Client: The target is a carrier domain-containing protein from Haloarculaceae: MQSTAADQIESIISNRLHVEESGFDDETVITGEKLDAESLDIVEIAEAIDGELGVYLTVDDIEEMQTVGDLKSFVASELEGN

The starting antibody Fv is: VH: QVQLQESGPGLVKPSETLSLTCTVSGFSFSNRAWSWIRQPPGKGLEWIGYIDYDGNTDFHSPLKSRVTISVDTSKNQFSLKLSSVTAADTAVYYCAKLLYRLSRSGIDLVGADYWGQGTLVTVSS VL: DIQMTQSPSSLSASVGDRVTITCRASENINNELAWYQQKQGKAPKLLLYAAKRLADGVPSRFSGSGSGTDYTLTISSLQPEDFATYFCQHGGGGPLTFGQGTKLEIK

Predicted complex (target, then binder):
């Protein structure tokens, strides 16, 4: 409630990838140079989103995402549909 | 648009090998997982197994010793071989695309979002 | 293996009715549940997965609810095209396991 889903996603990314929130924005590619997420990192981020936000991510969902902004948009859409 | 189509013989003799091919169109074969599922006439659905984009397989335990699933990415096809068939193997056979998520323990299977139309295979003398 | 038990095994309803079908898992499946519609002579069609998430192109009159071991598929206002058999399914880390089906017939 106090923090938005978008804020929670930034926190999840920051914690799992060990990058300060000031080090990325919505245009940042999750597997790109700034964040450099690997397969295990993607699993941990997806599990954190499920556990903290209740949003279920399939491999097909992840394949259609490239940026932090794409992830935020998907999660926001899923939360509105609930 | 994604389409899956089963092909193969509709009649197989007991003790022989049932062999089916699924041709996938309208979808990249990479980064996907594929499954065979069957339904005996008038009965429920039974999962047979899957193959993922890396070639990893897993099978329904009672069938595991008789099942091979393989992929030919150059033709966008995957196949089923079920050896030593009996009348109990008579069913409509479906190929399907799997939905799954990654987890720390591996792959969590969610369901199947695209199915072929199914092909009846009868095991009879 | 996790066992999926559906109820009722069949039910009759009229167009416009609200219909519910239940699915019980033999153990907690943490919302890892899907629902399928199968019309006679056709392949199953995915309706919902992750207990509540609608598959692409599925009308909003279909909804899912439940948690733990008990799950429900609801059709809020039954349409003529909804007469079919409905299956629940769990996957998770194990095999895909399906319920035995619920046949929905026109009254």
């Amino acid at each position: 409630m106090q923090s938005t889903a978008a804020d929670q996603i930034e926190s999840i990314i920051s914690n799992r990838l060990h990058v300060e929130e000031s080090g990325f924005d919505d245009e940042t590619v999750i597997t790109g140079e700034k964040l450099d997420a690997e397969s295990l990192d993607i699993v941990e981020i997806a599990e954190a989103i499920d556990g903290e936000l209740g949003v279920y991510l399939t491999v097909d969902d992840i394949e259609e995402m490239q940026t932090v902004g794409d992830l935020k948009s998907f999660v926001a859409s899923e939360l509105e549909g609930n | 648009q994604v389409q899956l189509q089963e092909s193969g013989p509709g009649l197989v003799k007991p003790s022989e090998t049932l062999s089916l091919t699924c041709t996938v169109s309208g979808f990249s074969f990479s980064n996907r997982a594929w499954s065979w599922i069957r339904q005996p006439p008038g009965k429920g659905l039974e999962w047979i197994g899957y193959i993922d984009y890396d070639g990893n397989t897993d099978f329904h335990s009672p069938l595991k010793s008789r099942v091979t699933i393989s992929v030919d990415t150059s033709k966008n096809q995957f196949s089923l071989k079920l050896s030593s068939v009996t009348a109990a193997d008579t069913a409509v056979y479906y190929c399907a695309k799997l939905l799954y998520r990654l987890s720390r323990s591996g792959i969590d299977l969610v369901g199947a979002d695209y199915w072929g139309q199914g092909t009846l295979v009868t095991v009879s003398s | 293996d996790i066992q999926m038990t559906q109820s009722p095994s069949s039910l009759s309803a009229s167009v416009g009715d609200r219909v519910t079908i239940t699915c019980r898992a033999s153990e907690n499946i943490n919302n890892e549940l899907a629902w399928y519609q199968q019309k006679q002579g056709k392949a199953p069609k995915l309706l919902l997965y992750a207990a509540k998430r609608l598959a692409d192109g599925v009308p909003s009159r279909f909804s899912g609810s439940g948690s733990g071991t008990d799950y429900t598929l609801t059709i809020s206002s039954l349409q003529p095209e909804d007469f079919a058999t409905y299956f629940c399914q769990h996957g998770g880390g194990g095999p895909l396991t399906f319920g035995q089906g619920t046949k929905l017939e026109i009254k």

Consultant: All structures and binding effects here are a model's predictions, not measurements.

Client: Numbering each chain sequentially, what about VH alanine 112 to isoleucine?

Consultant: Ala112, in CDR-H3, makes no steady target contact. The substitution is predicted to be harmless but no gain, so the baseline stays. Isoleucine makes no steady contact either, which probably explains the indifference.

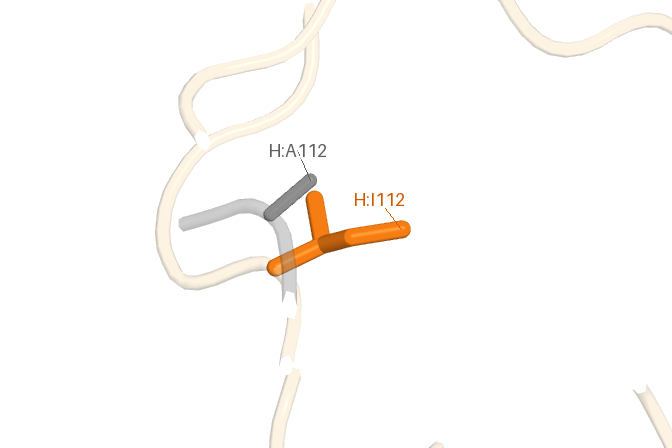
VH alanine 112 to isoleucine, with no target residue in range; close-ups show old side chains gray, new ones orange and target residues blue. The close-ups each come from a single predicted structure, whose polar contacts are dashed; the text counts only contacts that most of the models share.

Client: And VH lysine 97 to arginine, VH leucine 99 to isoleucine and VL arginine 53 to lysine?

Consultant: On the target, Lys97 forms a salt bridge with Asp60, while Leu99 grazes Thr58 and Asp60. Arg53 bridges Asp61 and Glu78 and hydrogen-bonds to the Tyr56 backbone. Predicted affinity decreases, and the mutant is dropped. It has no reliable binding pose. Charges are preserved, so side-chain shape may matter, though no single substitution can be blamed.

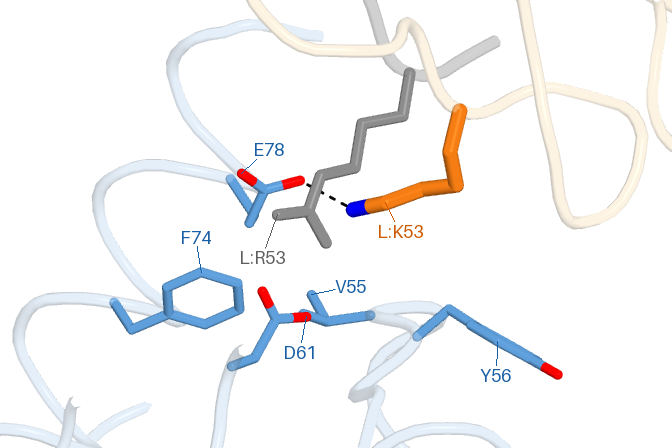
VL arginine 53 to lysine, with target Tyr56, Asp61, Phe74 and Glu78.

Client: What does VH threonine 57 to serine do?

Consultant: Thr57, in CDR-H2, has no lasting contact with the target. The predicted effect is neutral, leaving the baseline unchanged. Serine also stays clear, so the lost methyl group seems unimportant.

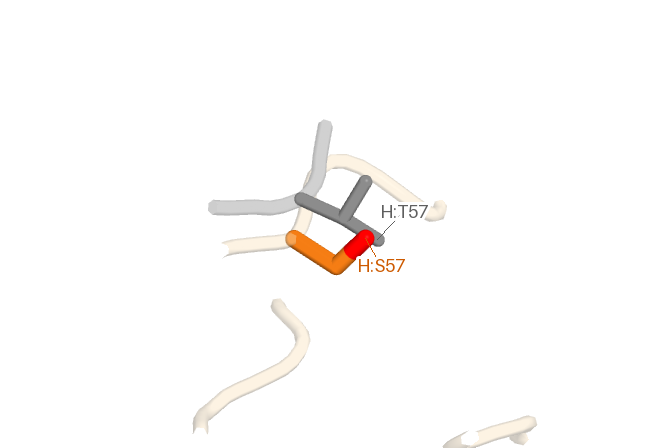
VH threonine 57 to serine, with no target residue in range.

Client: How about VH phenylalanine 27 to serine, VH valine 110 to tyrosine and VL glutamate 32 to phenylalanine?

Consultant: Phe27 brushes target Asp60, Val110 rests against target Tyr56, and Glu32 just reaches that same tyrosine. This mutant is predicted to be harmful and is set aside. No dependable pose emerges. Two new aromatic rings might crowd Tyr56, but losing Phe27 could also contribute.

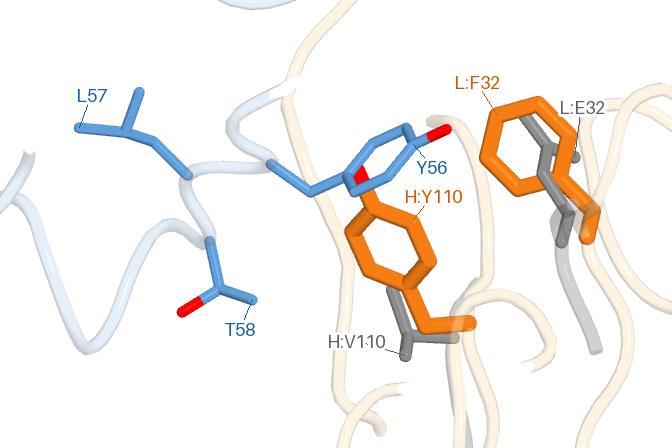
VH valine 110 to tyrosine and VL glutamate 32 to phenylalanine, with target Tyr56, Leu57 and Thr58.

Client: And VH leucine 109 to isoleucine?

Consultant: Leu109, in CDR-H3, has no steady partner on the target. Predicted affinity increases, making this the new baseline. Ile109 has no partner either, but VH Arg104 no longer sits near the like-charged target Arg16. Branching closer to the backbone may adjust the loop and relieve that repulsion.

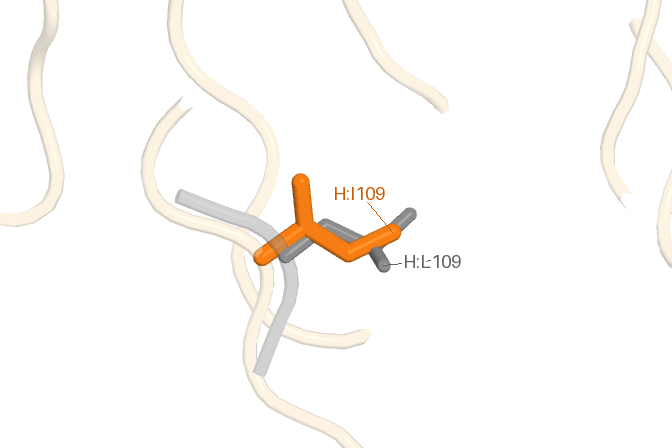
VH leucine 109 to isoleucine, with no target residue in range.

Client: What about VH arginine 101 to isoleucine, VH arginine 104 to tyrosine and VL alanine 50 to phenylalanine?

Consultant: Arg101 pairs with target Asp50 and both hydrogen-bonds to and lies against target Tyr56, which Ala50 also touches. Arg104 bridges target Glu44 and Glu47. The predicted effect is negative, so the baseline holds. Ile101 now meets Thr58, Tyr104 skims Glu47, and Phe50 contacts Tyr56 and Thr58, while VH Val110 loses Tyr56. The new packing probably cannot repay the lost salt bridges on this acidic surface.

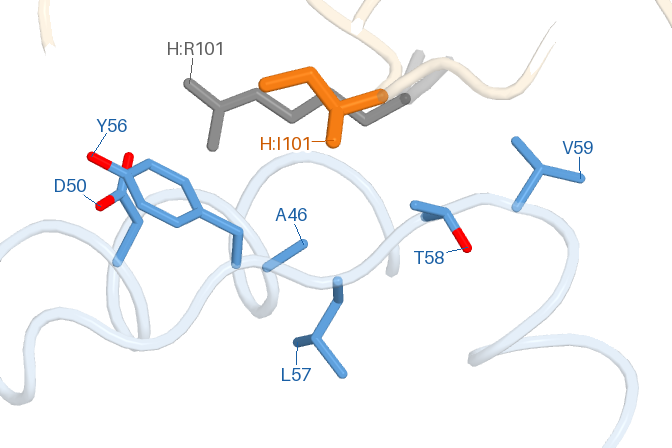
VH arginine 101 to isoleucine, with target Asp50, Tyr56 and Thr58.

Client: Take VH tyrosine 100 to isoleucine, VH valine 110 to aspartate and VL lysine 52 to histidine.

Consultant: Tyr100 lies against target Val59, their backbones hydrogen-bonded. Val110 contacts target Tyr56, and Lys52 grazes target Asn82. Together the substitutions are predicted to be harmful, and none is kept. Ile100 preserves both Val59 interactions, Asp110 adds a hydrogen bond to Tyr56, and His52 loses contact. Elsewhere, VH Arg32 loses target Glu63, and VL Arg53 loses target Asp61 and its Tyr56 backbone bond. Adding negative charge against an acidic target may unsettle the interface.

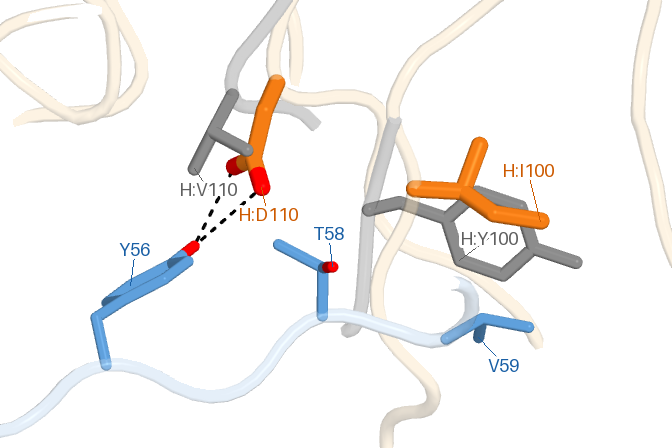
VH tyrosine 100 to isoleucine and valine 110 to aspartate, with target Tyr56, Thr58 and Val59.

Client: And in VH, arginine 32 to histidine with leucine 102 to valine?

Consultant: Arg32, in CDR-H1, bridges target Asp60 and Glu63, and Leu102 nestles against target Val43 and Val59. Predicted affinity decreases sharply, so the pair is discarded. The mutant cannot be placed with confidence. Weakening a charged contact and a hydrophobic one together may be too much, but their shares are unknown.

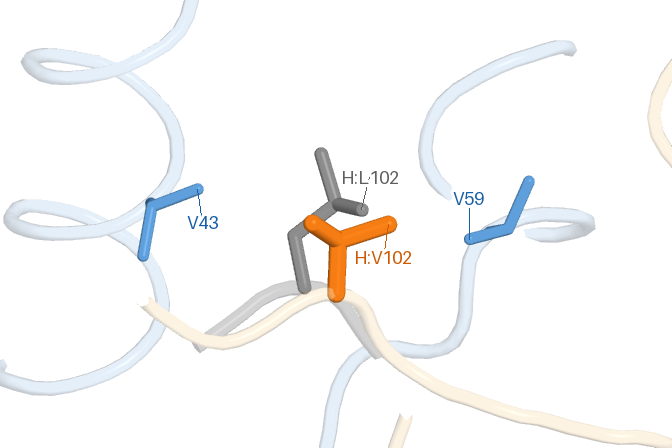
VH leucine 102 to valine, with target Val43 and Val59.

Client: What happens with VH serine 103 to arginine?

Consultant: Ser103 lightly touches target Val43 and Glu47. Predicted affinity is essentially unchanged, and the baseline stays. Arginine makes the same faint contacts, while VL Glu32 gains packing against target Tyr56. With no new salt bridge, the extra charge apparently earns little.

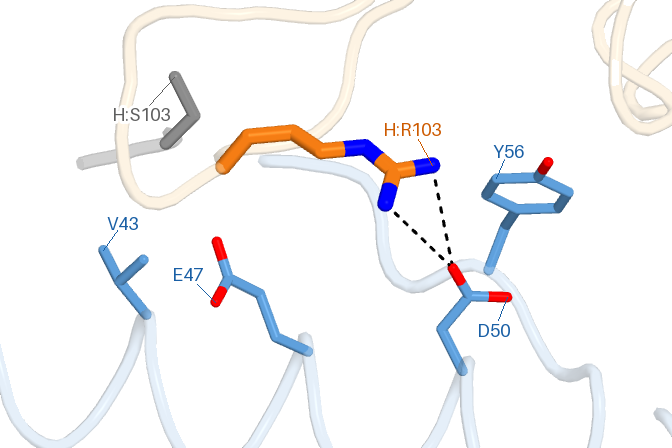
VH serine 103 to arginine, with target Val43, Glu47, Asp50 and Tyr56.

Client: How about VH arginine 32 to glutamine and VH arginine 104 to proline?

Consultant: Arg32 pairs with target Asp60 and Glu63, and Arg104 with target Glu44 and Glu47. The predicted effect is strongly negative, so neither substitution is retained. There is no trustworthy pose. Both positive charges vanish, and proline may also distort CDR-H3 by restricting its backbone.

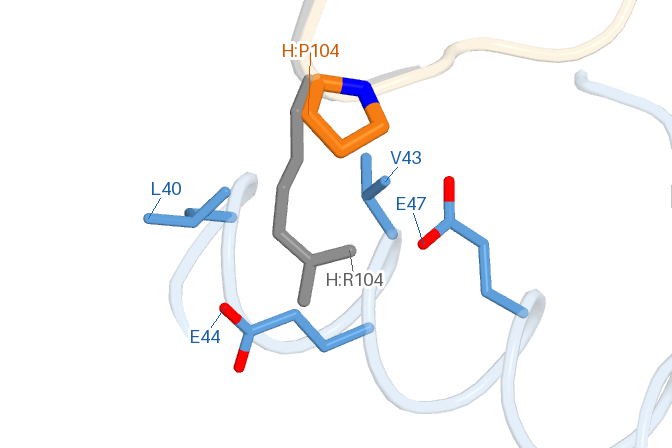
VH arginine 104 to proline, with target Leu40, Val43, Glu44 and Glu47.

Client: What about VH arginine 32 to asparagine, VH arginine 104 to tyrosine and VL arginine 53 to lysine?

Consultant: The VH arginines hold those same acidic pairs. Arg53 bridges target Asp61 and Glu78, leans on Phe74 and bonds to the Tyr56 backbone. Predicted affinity decreases, and the baseline stands. On the target, Asn32 only brushes Asp60, Tyr104 lies against Leu40, Val43 and Glu44, and Lys53 keeps just the Glu78 bridge. Again, added packing seems a poor exchange for several salt bridges.

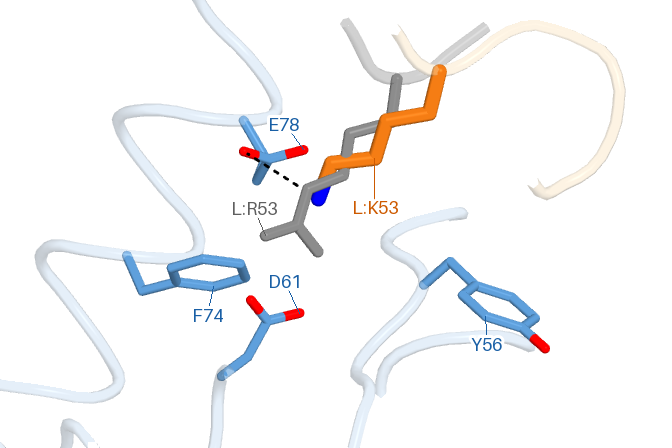
VL arginine 53 to lysine, with target Tyr56, Asp61, Phe74 and Glu78.

Client: And VH arginine 32 to histidine with VL alanine 50 to valine?

Consultant: Arg32 bridges target Asp60 and Glu63, and Ala50, in CDR-L2, sits against target Tyr56. This pair is predicted to be helpful and joins the baseline. His32 only grazes the two acids, Val50 keeps the Tyr56 contact, and VH Arg101 loses its hydrogen bond there. Valine may fit the ring more snugly, but the contacts don't explain the gain. Arg32's salt bridges are evidently dispensable in this combination.

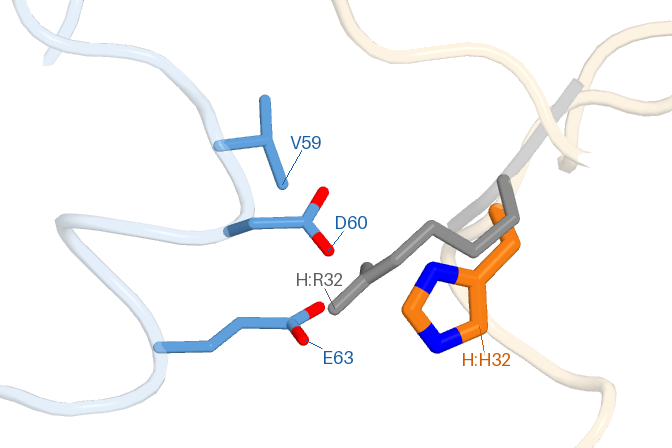
VH arginine 32 to histidine, with target Val59, Asp60 and Glu63.

Client: In VH, what about lysine 97 to leucine, tyrosine 100 to leucine and arginine 104 to lysine?

Consultant: On the target, Lys97 pairs with Asp60, Tyr100 holds Val59 by packing and a backbone bond, and Arg104 bridges Glu44 and Glu47. The mutant is predicted to be very harmful and is not kept. No credible pose remains. With Arg32 already gone, removing Lys97 may leave Asp60 without a positive partner, though the other substitutions could matter too.

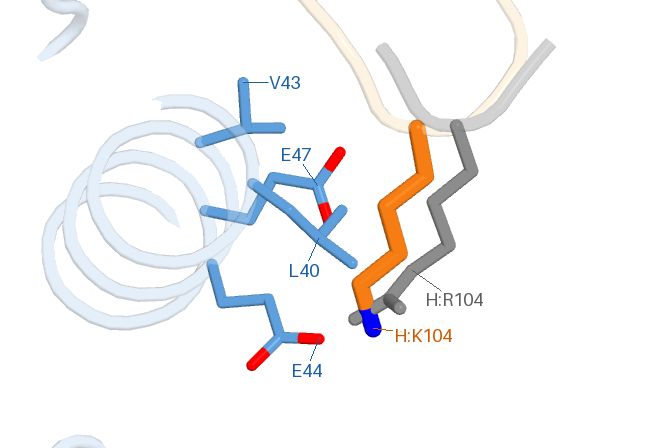
VH arginine 104 to lysine, with target Leu40, Val43, Glu44 and Glu47.

Client: And VH phenylalanine 27 to arginine, VH serine 103 to threonine and VH isoleucine 107 to leucine?

Consultant: Phe27 and Ile107 have no steady contacts in this baseline, and Ser103 skims target Val43 and Glu47. The predicted effect is positive, so all three are carried forward. Their own contacts stay the same, but VH Asp108 gains a hydrogen bond to target Tyr56. A loop adjustment or the added positive charge could be responsible; the contributions cannot be separated.

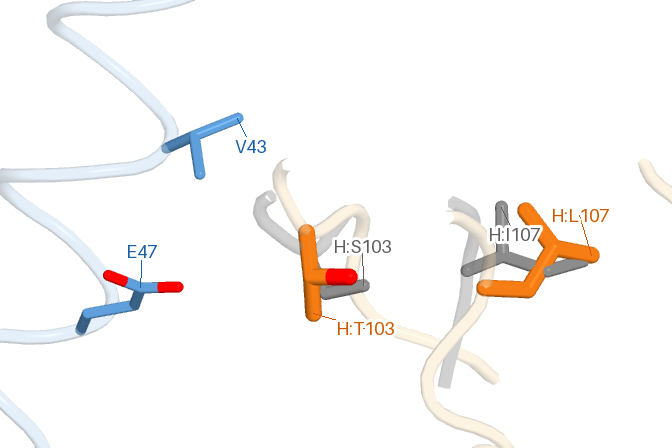
VH serine 103 to threonine and isoleucine 107 to leucine, with target Val43 and Glu47.

Client: What about VH leucine 102 to valine alone?

Consultant: Leu102 now rests against target Val59. The substitution is predicted to be harmless, without benefit, so leucine stays. Valine contacts target Val43 instead, seemingly an even hydrophobic trade. Both His32 and Val102 are tolerated here, so their earlier steep predicted loss probably depended on the surrounding residues.

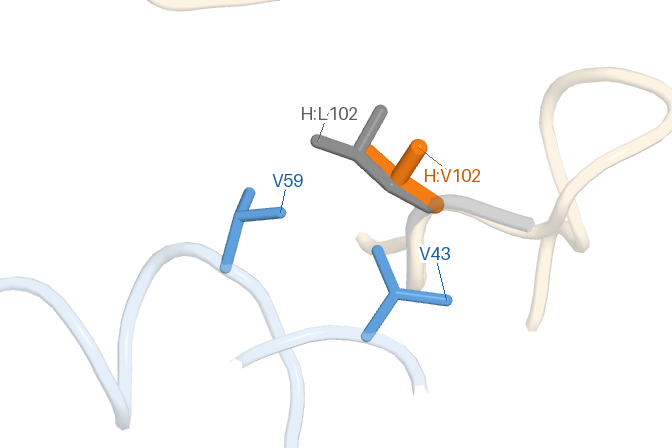
VH leucine 102 to valine, with target Val43 and Val59.

Client: Which design comes out best overall?

Consultant: The one carrying VH Arg27, His32, Thr103, Leu107 and Ile109, plus VL Val50. Its predicted binding is far better than the start's, with moderate confidence in the interface. Its sequence is: VH: QVQLQESGPGLVKPSETLSLTCTVSGRSFSNHAWSWIRQPPGKGLEWIGYIDYDGNTDFHSPLKSRVTISVDTSKNQFSLKLSSVTAADTAVYYCAKLLYRLTRSGLDIVGADYWGQGTLVTVSS VL: DIQMTQSPSSLSASVGDRVTITCRASENINNELAWYQQKQGKAPKLLLYVAKRLADGVPSRFSGSGSGTDYTLTISSLQPEDFATYFCQHGGGGPLTFGQGTKLEIK

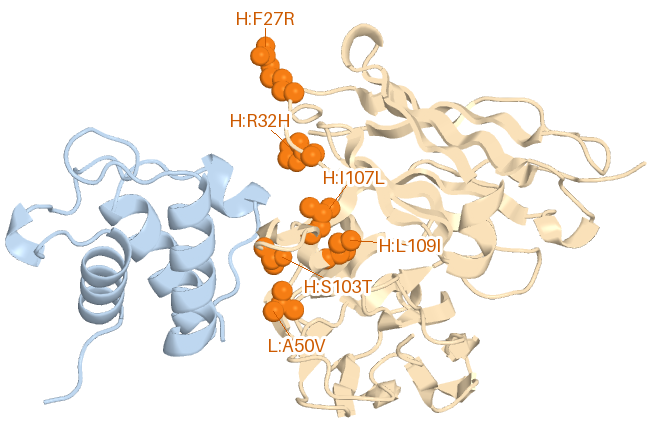
The final complex, with the target pale blue, the binder pale orange and side chains that differ from the start as orange spheres.

Client: So what does this target want from a binder?

Consultant: The predictions favor positive side chains placed against its acids: VH Lys97 at Asp60, VH Arg101 at Asp50, VH Arg104 at Glu44, and VL Arg53 at Asp61 and Glu78. Every mutant altering these loses predicted affinity, although each carries other substitutions too.

Target Val59 takes a backbone hydrogen bond and packing from VH Tyr100, with leucine or valine suiting VH position 102 nearby. Target Tyr56 is a hub, favoring compact hydrophobic neighbors at VH 110 and VL 50 and hydrogen bonds from VH Arg101 and Asp108. Modest substitutions in CDR-H3 can help without touching the target.

The predictions argue against adding bulky aromatics at the positions flanking Tyr56, placing proline at VH 104, or trading several salt bridges for packing. Even swaps between lysine and arginine deserve caution.